Nanobody edits against a Cytophagales tetratricopeptide repeat protein

The target was a tetratricopeptide repeat-containing protein from Cytophagales, or possibly one domain of it. The site lay mostly on its N-terminal helices and the loop between them.

Target sequence: MNRLQHLLAFCEEDPADPFNWYGLALEYQKTDPVKAGETFDLLLRDFPRYIPTYYHAAQHWADAGDETKARSVYEKGISEATAARDAHALRELRSALMRWEEEWE

Starting nanobody: EVQLVESGGGLVQPGGSLTLSCAASGFTFIGYDMAWYRQAPGKKRELVAGVKGTGPTAYMDSVKGRFTISRDNAKNSVYLQMNSLRAEDTAVYYCAALERNPSINLYWGQGTLVTVSS

Co-folded model of the target and the binder:
Amino acid sequence: MNRLQHLLAFCEEDPADPFNWYGLALEYQKTDPVKAGETFDLLLRDFPRYIPTYYHAAQHWADAGDETKARSVYEKGISEATAARDAHALRELRSALMRWEEEWE
Amino acid sequence: EVQLVESGGGLVQPGGSLTLSCAASGFTFIGYDMAWYRQAPGKKRELVAGVKGTGPTAYMDSVKGRFTISRDNAKNSVYLQMNSLRAEDTAVYYCAALERNPSINLYWGQGTLVTVSS
């Protein structure tokens, strides 16, 4: 609630900071999955090098049952984490993809 | 441990001015977005103004032009200059810190009372 007010205000006043949009997407997941998906899509399109997006966006689409999109987002995130040499994010994304595939038929 | 200590609240007449201060400790100050919220009796807590460590500010519409948020990163402090105060500005004002990491935690001070009355 209070985080949503804060993040909305800064998405308006500082739209170039992907953290605002990332936080907004996470807050929307709690109450408005459609807006959460739209906000994740904005992040993936406009801020592709903002690594924190990928885990949460992939999980969002996996929970929505869009396997093709979820896999695409995980794989893009692994590619971006590799290019950025972000070993922590890379391990997290690879582990998340593996666990999701095991739960999947 | 995150600590936020507000000061500067008090009784002021309509049209008057007041400066609130918030001293922060227990975290790397520049890494947090700082804000003032307020809660009037019977109302939900609402954002008044925010300021990022990098400088950008945001204000609720009803305080634009009257209130100014600022921060002093060297003193780990955030301020709210309130001018042209109105009765509807009466509230408990809270300093808040938003953590810029995946948890996006929001931390609160104890609040300072501002009363605008004739």

The site offered aromatic side chains (Phe10, Phe19, Tyr22) beside an acidic stretch (Glu13, Asp14, Asp17). Numbering is sequential along each chain and follows no antibody scheme. All structures and binding effects here were predicted rather than measured. Each mutant was made from the working design, meaning the best nanobody so far, and compared with it.

The first mutant was p.Lys52Ala/p.Ile104Phe. In CDR2, Lys52 formed salt bridges with target Asp14 and Asp17, hydrogen-bonded to Asn20 and lay against Phe10. In CDR3, Ile104 rested on target Arg3, Phe19, Tyr22 and Gly23. With these edits, the binder was predicted to bind far less tightly. No reliable pose emerged. Losing the salt bridges was a plausible cause, but either edit could have contributed.

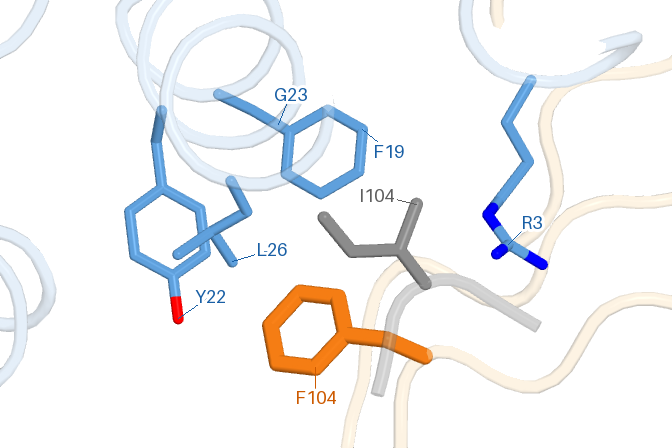
The p.Ile104Phe edit overlaid on the earlier pose, with the old side chain gray, the new one orange, and target Arg3, Phe19, Tyr22, Gly23 and Leu26 blue. Here and below, any dashes link polar atoms that lie close in one sampled model; only those that persist from model to model count as bonds in the text.

In p.Gly50Ile/p.Arg100Glu, the CDR2 glycine had grazed target Phe10, while the CDR3 arginine had paired with target Asp17 and leaned on Phe19. This variant was modelled as a much weaker binder than the working design. Its placement was uncertain, though glutamate may have repelled Asp17 and isoleucine may have crowded Phe10.

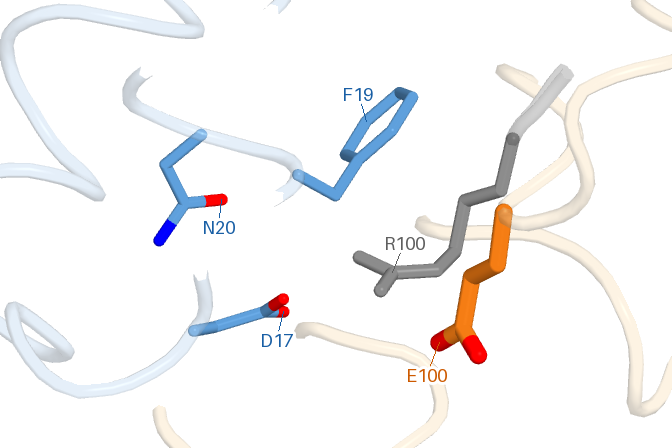
The p.Arg100Glu edit on the earlier pose, near target Asp17, Phe19 and Asn20.

The p.Thr57His edit replaced a CDR2 threonine in marginal contact with target Phe10 and Glu13. Predicted affinity was severely compromised. The binder found no convincing position, and the threonine's faint contacts did not explain why.

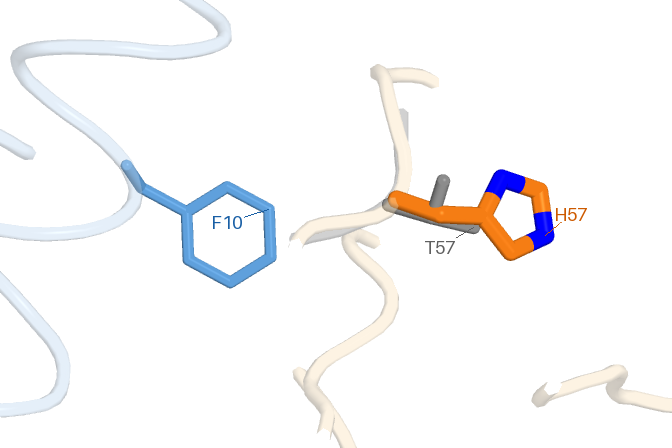
The p.Thr57His edit on the earlier pose, beside target Phe10.

Next, p.Lys52Met/p.Asn101Gly changed the salt-bridging lysine and a CDR3 asparagine that brushed target Phe19. After these edits, computed affinity was far lower, with no dependable pose. Methionine has much of lysine's length but no charge, which suggested that the charge mattered, although glycine could also have loosened CDR3.

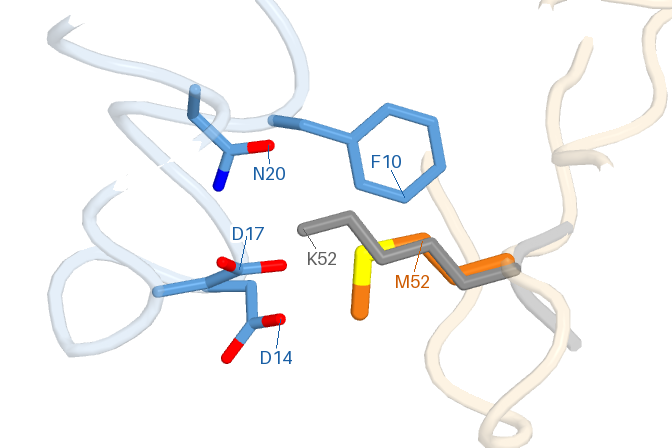
The p.Lys52Met edit on the earlier pose, among target Phe10, Asp14, Asp17 and Asn20.

In p.Asp33Ser/p.Leu106Tyr, the CDR1 aspartate had just reached target His6, and the CDR3 leucine had sat against target Asn2 and Arg3. Computationally, this mutant bound very unfavorably compared with the working design. The complex was too uncertain to show which edit was responsible.

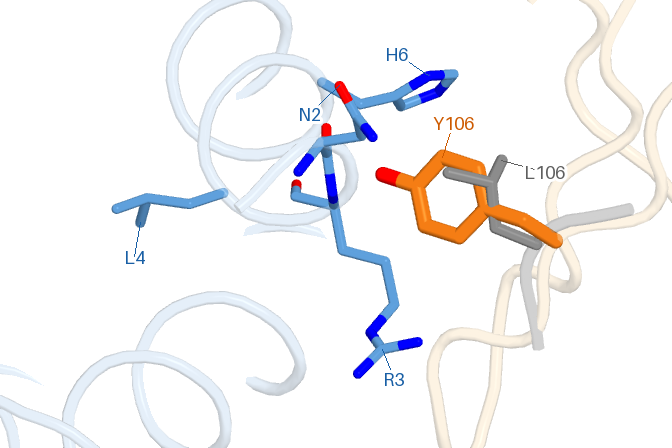
The p.Leu106Tyr edit on the earlier pose, with target Asn2, Arg3, Leu4 and His6.

The single edit p.Asn101Ser returned to the asparagine at the edge of target Phe19. Predicted binding improved, and this became the working design. Serine itself still only brushed Phe19, but the backbones of binder Pro102 and Ser103 gained hydrogen bonds to target Tyr22 and Arg3, respectively, and binder Leu98 also reached that arginine. The smaller residue probably helped the surrounding loop settle.

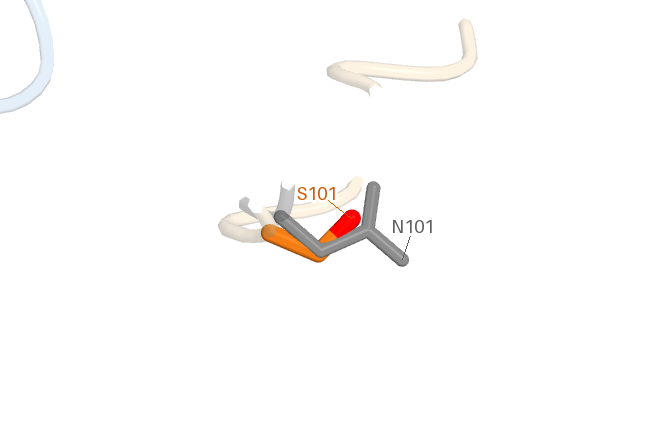
The p.Asn101Ser edit, with no target residue close enough to draw.

For p.Val51Met/p.Pro102Trp, the old CDR2 valine had skimmed target Phe10, and the proline had made the backbone bond to target Tyr22. With both edits, the binder was expected to bind about as tightly, so neither was kept. Tryptophan retained the bond and reached target Pro52, Tyr55, Ala89 and Glu92, while binder Ile104 traded target Gly23 for Leu26. The wider footprint brought no evident benefit, unless the methionine offset it.

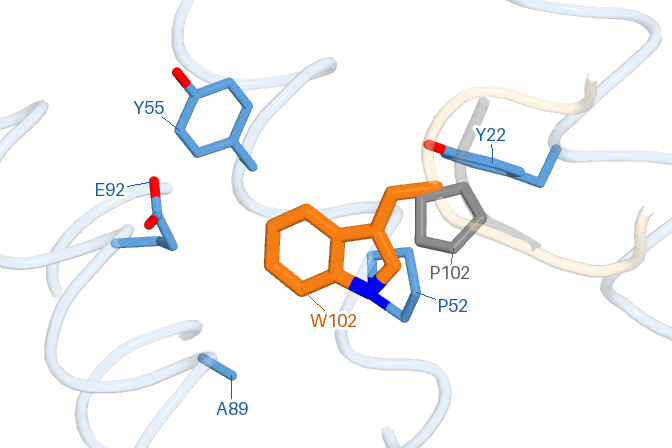
The p.Pro102Trp edit with target Tyr22, Pro52, Tyr55, Ala89 and Glu92.

The p.Ser101Met/p.Ser103Tyr mutant enlarged two CDR3 serines, the first near target Phe19 and the second backbone-bonded to target Arg3. It was a far weaker binder in the prediction. Methionine still scarcely met Phe19, tyrosine made no stable contact, and binder Pro102 lost its bond to target Tyr22. Bulk at one or both positions likely disturbed the loop.

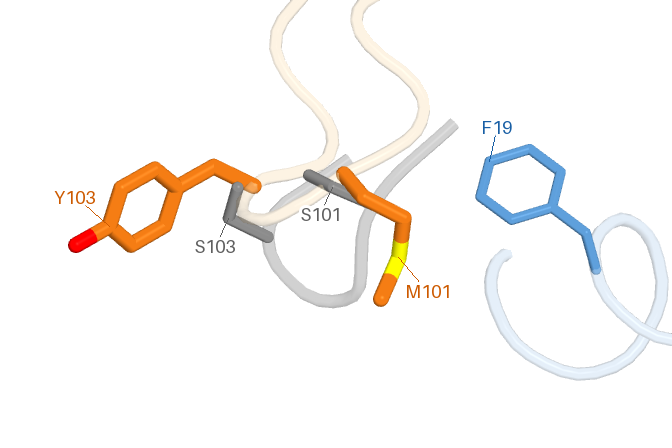
The p.Ser101Met/p.Ser103Tyr edits with target Phe19.

Then p.Ile104Met replaced the isoleucine lying across target Arg3, Phe19, Tyr22 and Gly23, whose backbone by now also bonded to Arg3. Predicted affinity was essentially unaltered, and the working design stayed. Methionine kept that bond and touched target Phe19, Gly23 and Leu26, while binder Ser103 and Leu106 lost their links to target Arg3 and Asn2, respectively. A flexible hydrophobic chain seemed an adequate substitute.

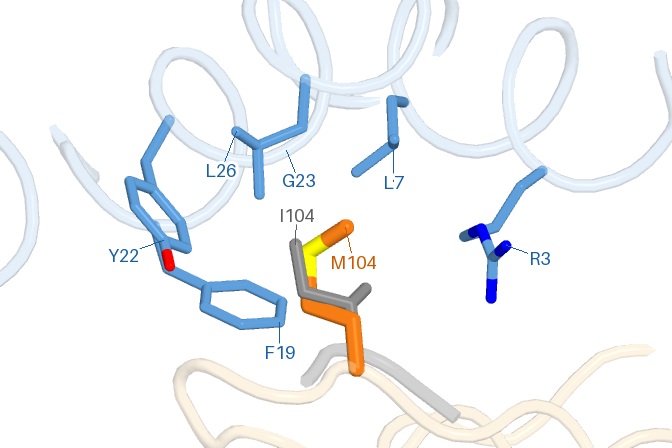
The p.Ile104Met edit with target Arg3, Leu7, Phe19, Tyr22, Gly23 and Leu26.

The p.Ile104Asn edit put a polar group on the same largely nonpolar patch. Afterward, modelled affinity was lower. The backbone bond survived, but the side chain met only target Phe19. Binder Tyr37 gained a hydrogen bond to target His6, whereas binder Arg45 lost its bond to target Gln5, and binder Leu98 and Ser103 let go of target Arg3. Asparagine probably covered the patch too poorly.

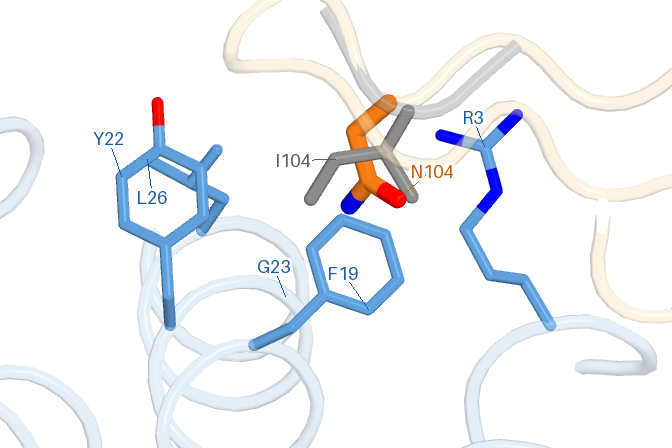
The p.Ile104Asn edit with target Arg3, Phe19, Tyr22, Gly23 and Leu26.

In p.Ala58Val/p.Ile104Phe, that isoleucine changed along with a CDR2 alanine nestled against target Ala9, Phe10 and Glu13. Computationally, the mutant compared very unfavorably with the working design. Valine kept alanine's partners and phenylalanine reached target Leu7, but binder Arg45, Leu98 and Pro102 lost their respective links to target Gln5, Phe19 and Tyr22. Either larger residue might have shifted the binder.

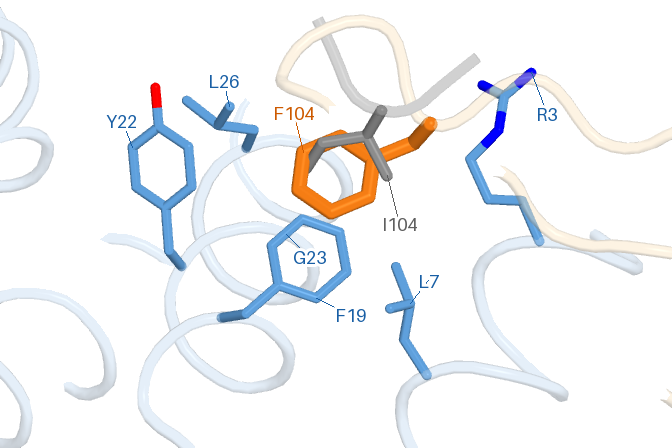
The p.Ile104Phe edit with target Arg3, Leu7, Phe19, Tyr22, Gly23 and Leu26.

The p.Lys52His/p.Ile104Gln mutant altered both the lysine at the target's aspartates and the isoleucine at its Phe19 patch. Predicted binding was badly impaired, and no trustworthy pose resulted. Histidine is shorter than lysine and mostly neutral, and glutamine is polar, so both regions may have suffered.

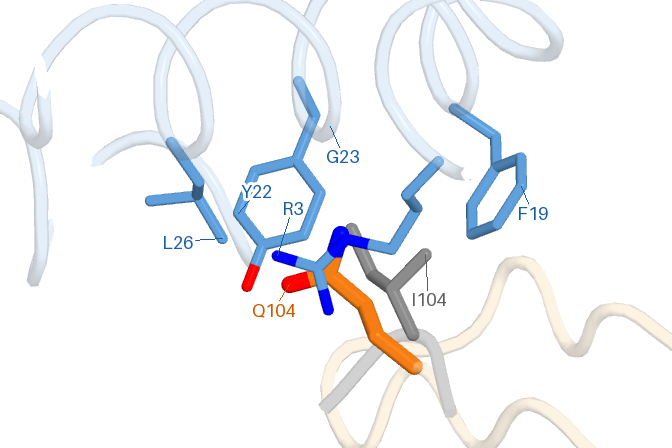
The p.Ile104Gln edit on the earlier pose, with target Arg3, Phe19, Tyr22, Gly23 and Leu26.

Next, p.Val51Tyr replaced the valine that skimmed target Phe10. With it, the binder was predicted to hold far less tightly and could not be placed reliably. So slight a contact did not account for this, though the large ring may have distorted CDR2.

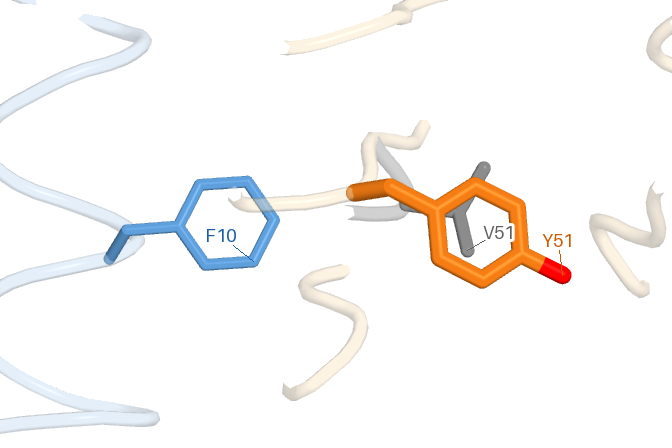
The p.Val51Tyr edit on the earlier pose, near target Phe10.

The p.Ala58Lys edit lengthened the residue facing target Ala9, Phe10 and Glu13. This variant was computed to be a much weaker binder, with no settled pose. Lysine could in principle pair with Glu13, but it probably lacked room so close to the helix.

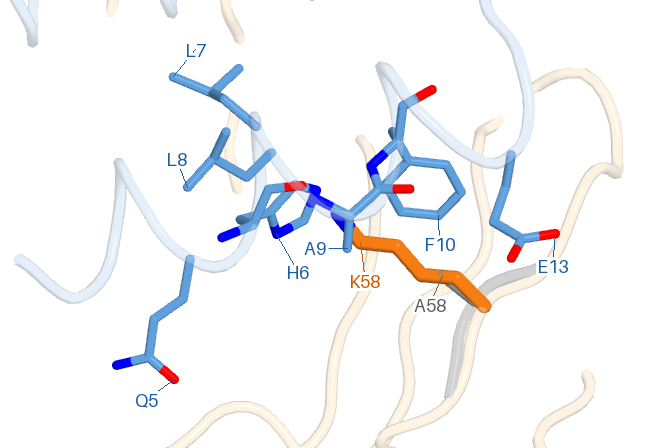
The p.Ala58Lys edit on the earlier pose, along target Gln5 through Phe10 and Glu13.

In p.Gly50Arg/p.Pro56Lys, the glycine had grazed target Phe10 and the CDR2 proline had rested on target Asp14. Expected affinity was heavily compromised, and the geometry was unresolved. Extra positive charge near the acidic stretch was apparently not enough, perhaps because arginine did not fit.

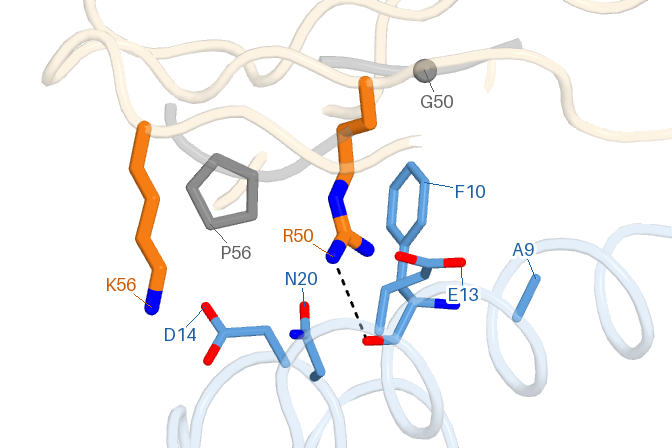
The p.Gly50Arg/p.Pro56Lys edits with target Ala9, Phe10, Glu13, Asp14 and Asn20.

Then p.Ile104Phe came alone, replacing the isoleucine on target Arg3, Phe19, Tyr22 and Gly23. After this edit, predicted affinity was far lower. The ring touched target Phe19, Tyr22, Gly23 and Leu26, but binder positions 102, 103 and 104 all lost their backbone hydrogen bonds. It likely pushed the loop out of place, which could also have hurt the earlier pairs containing this edit.

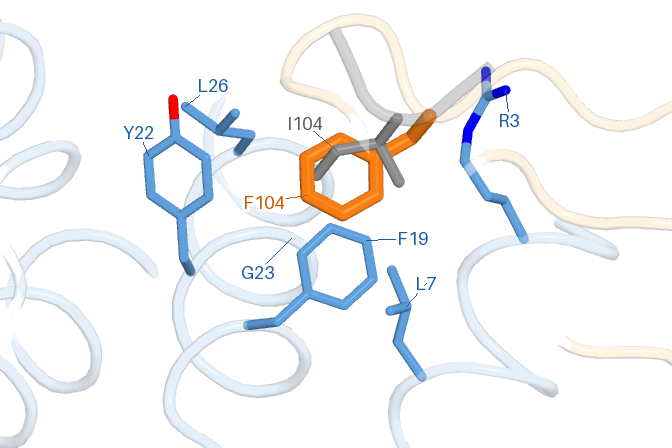
The p.Ile104Phe edit among target Arg3, Leu7, Phe19, Tyr22, Gly23 and Leu26.

The p.Pro56Ile/p.Ile104Met mutant changed the proline on target Asp14 and the isoleucine on the Phe19 patch. Computationally, it bound more favorably than the working design, and both edits were carried forward. Ile56 touched target Phe10 as well as Asp14, while Met104 covered target Phe19, Tyr22 and Gly23. Binder Lys52 and Ser103 lost their hydrogen bonds to target Asn20 and Arg3, and binder Leu106 left target Asn2. Since methionine alone had been neutral, the gain probably came from Ile56 meeting the aromatic ring, though the edits might have cooperated.

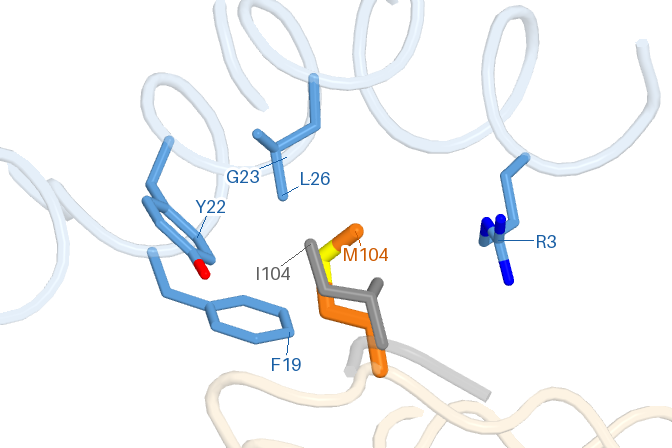
The p.Ile104Met edit with target Arg3, Phe19, Tyr22, Gly23 and Leu26.

The p.Gly50Lys edit changed only the glycine beside target Phe10. Modelled binding was greatly impaired, without a credible pose. Like the mutants carrying isoleucine or arginine here, this suggested little space for a large side chain.

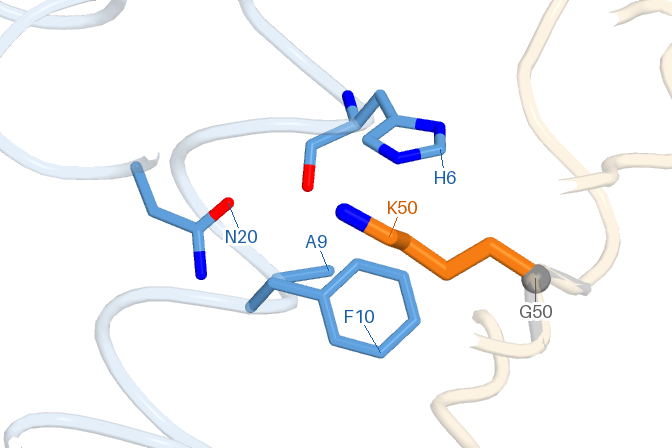
The p.Gly50Lys edit on the earlier pose, with target His6, Ala9, Phe10 and Asn20.

The p.Arg100Asn edit replaced the arginine that salt-bridged target Asp17 and leaned on Phe19. With it, the binder was predicted to bind more tightly, and the edit was kept. Asparagine hydrogen-bonded to Asp17 and still touched Phe19. Binder Lys52 regained its bond to target Asn20, and binder Ile56 reached target Glu13. A compact, neutral donor may have shared Asp17 with the lysine more easily than a second cation had.

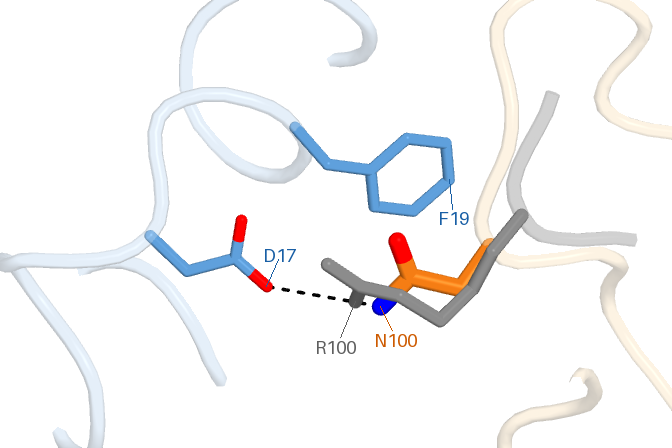
The p.Arg100Asn edit with target Asp17 and Phe19.

The best design overall thus carried p.Pro56Ile/p.Arg100Asn/p.Asn101Ser/p.Ile104Met. It was predicted to bind far better than the start, with a confidently modelled interface.

Final nanobody: EVQLVESGGGLVQPGGSLTLSCAASGFTFIGYDMAWYRQAPGKKRELVAGVKGTGITAYMDSVKGRFTISRDNAKNSVYLQMNSLRAEDTAVYYCAALENSPSMNLYWGQGTLVTVSS

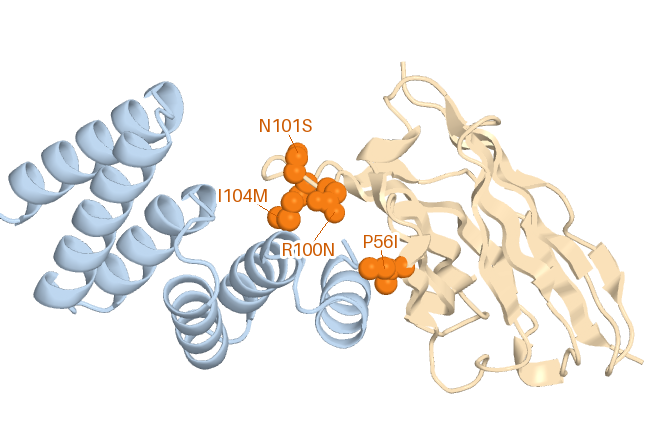
The whole final complex, with the target pale blue, the binder pale orange and the side chains that differ from the start as orange spheres.

In CDR2, the predictions favored lysine at 52 to meet target Asp14 and Asp17, although it was only ever replaced alongside another edit. Around target Phe10, they favored hydrophobic isoleucine at binder position 56, with glycine at 50 and alanine at 58. Framework Tyr37, Arg45 and Leu47 held target Asn2 and Gln5, and CDR3 Leu98 lay against target Arg3, His6 and Phe19, but none of those binder residues was varied.

Elsewhere in CDR3, the predictions favored a neutral hydrogen-bond donor at 100, small serines at 101 and 103, and methionine or isoleucine at 104 over the target's Phe19 patch. They argued against phenylalanine or a polar residue at 104, large side chains at 50 and 58, tyrosine at 51 and histidine at 57. Fit and loop shape appeared to count for more than added charge or a wider footprint.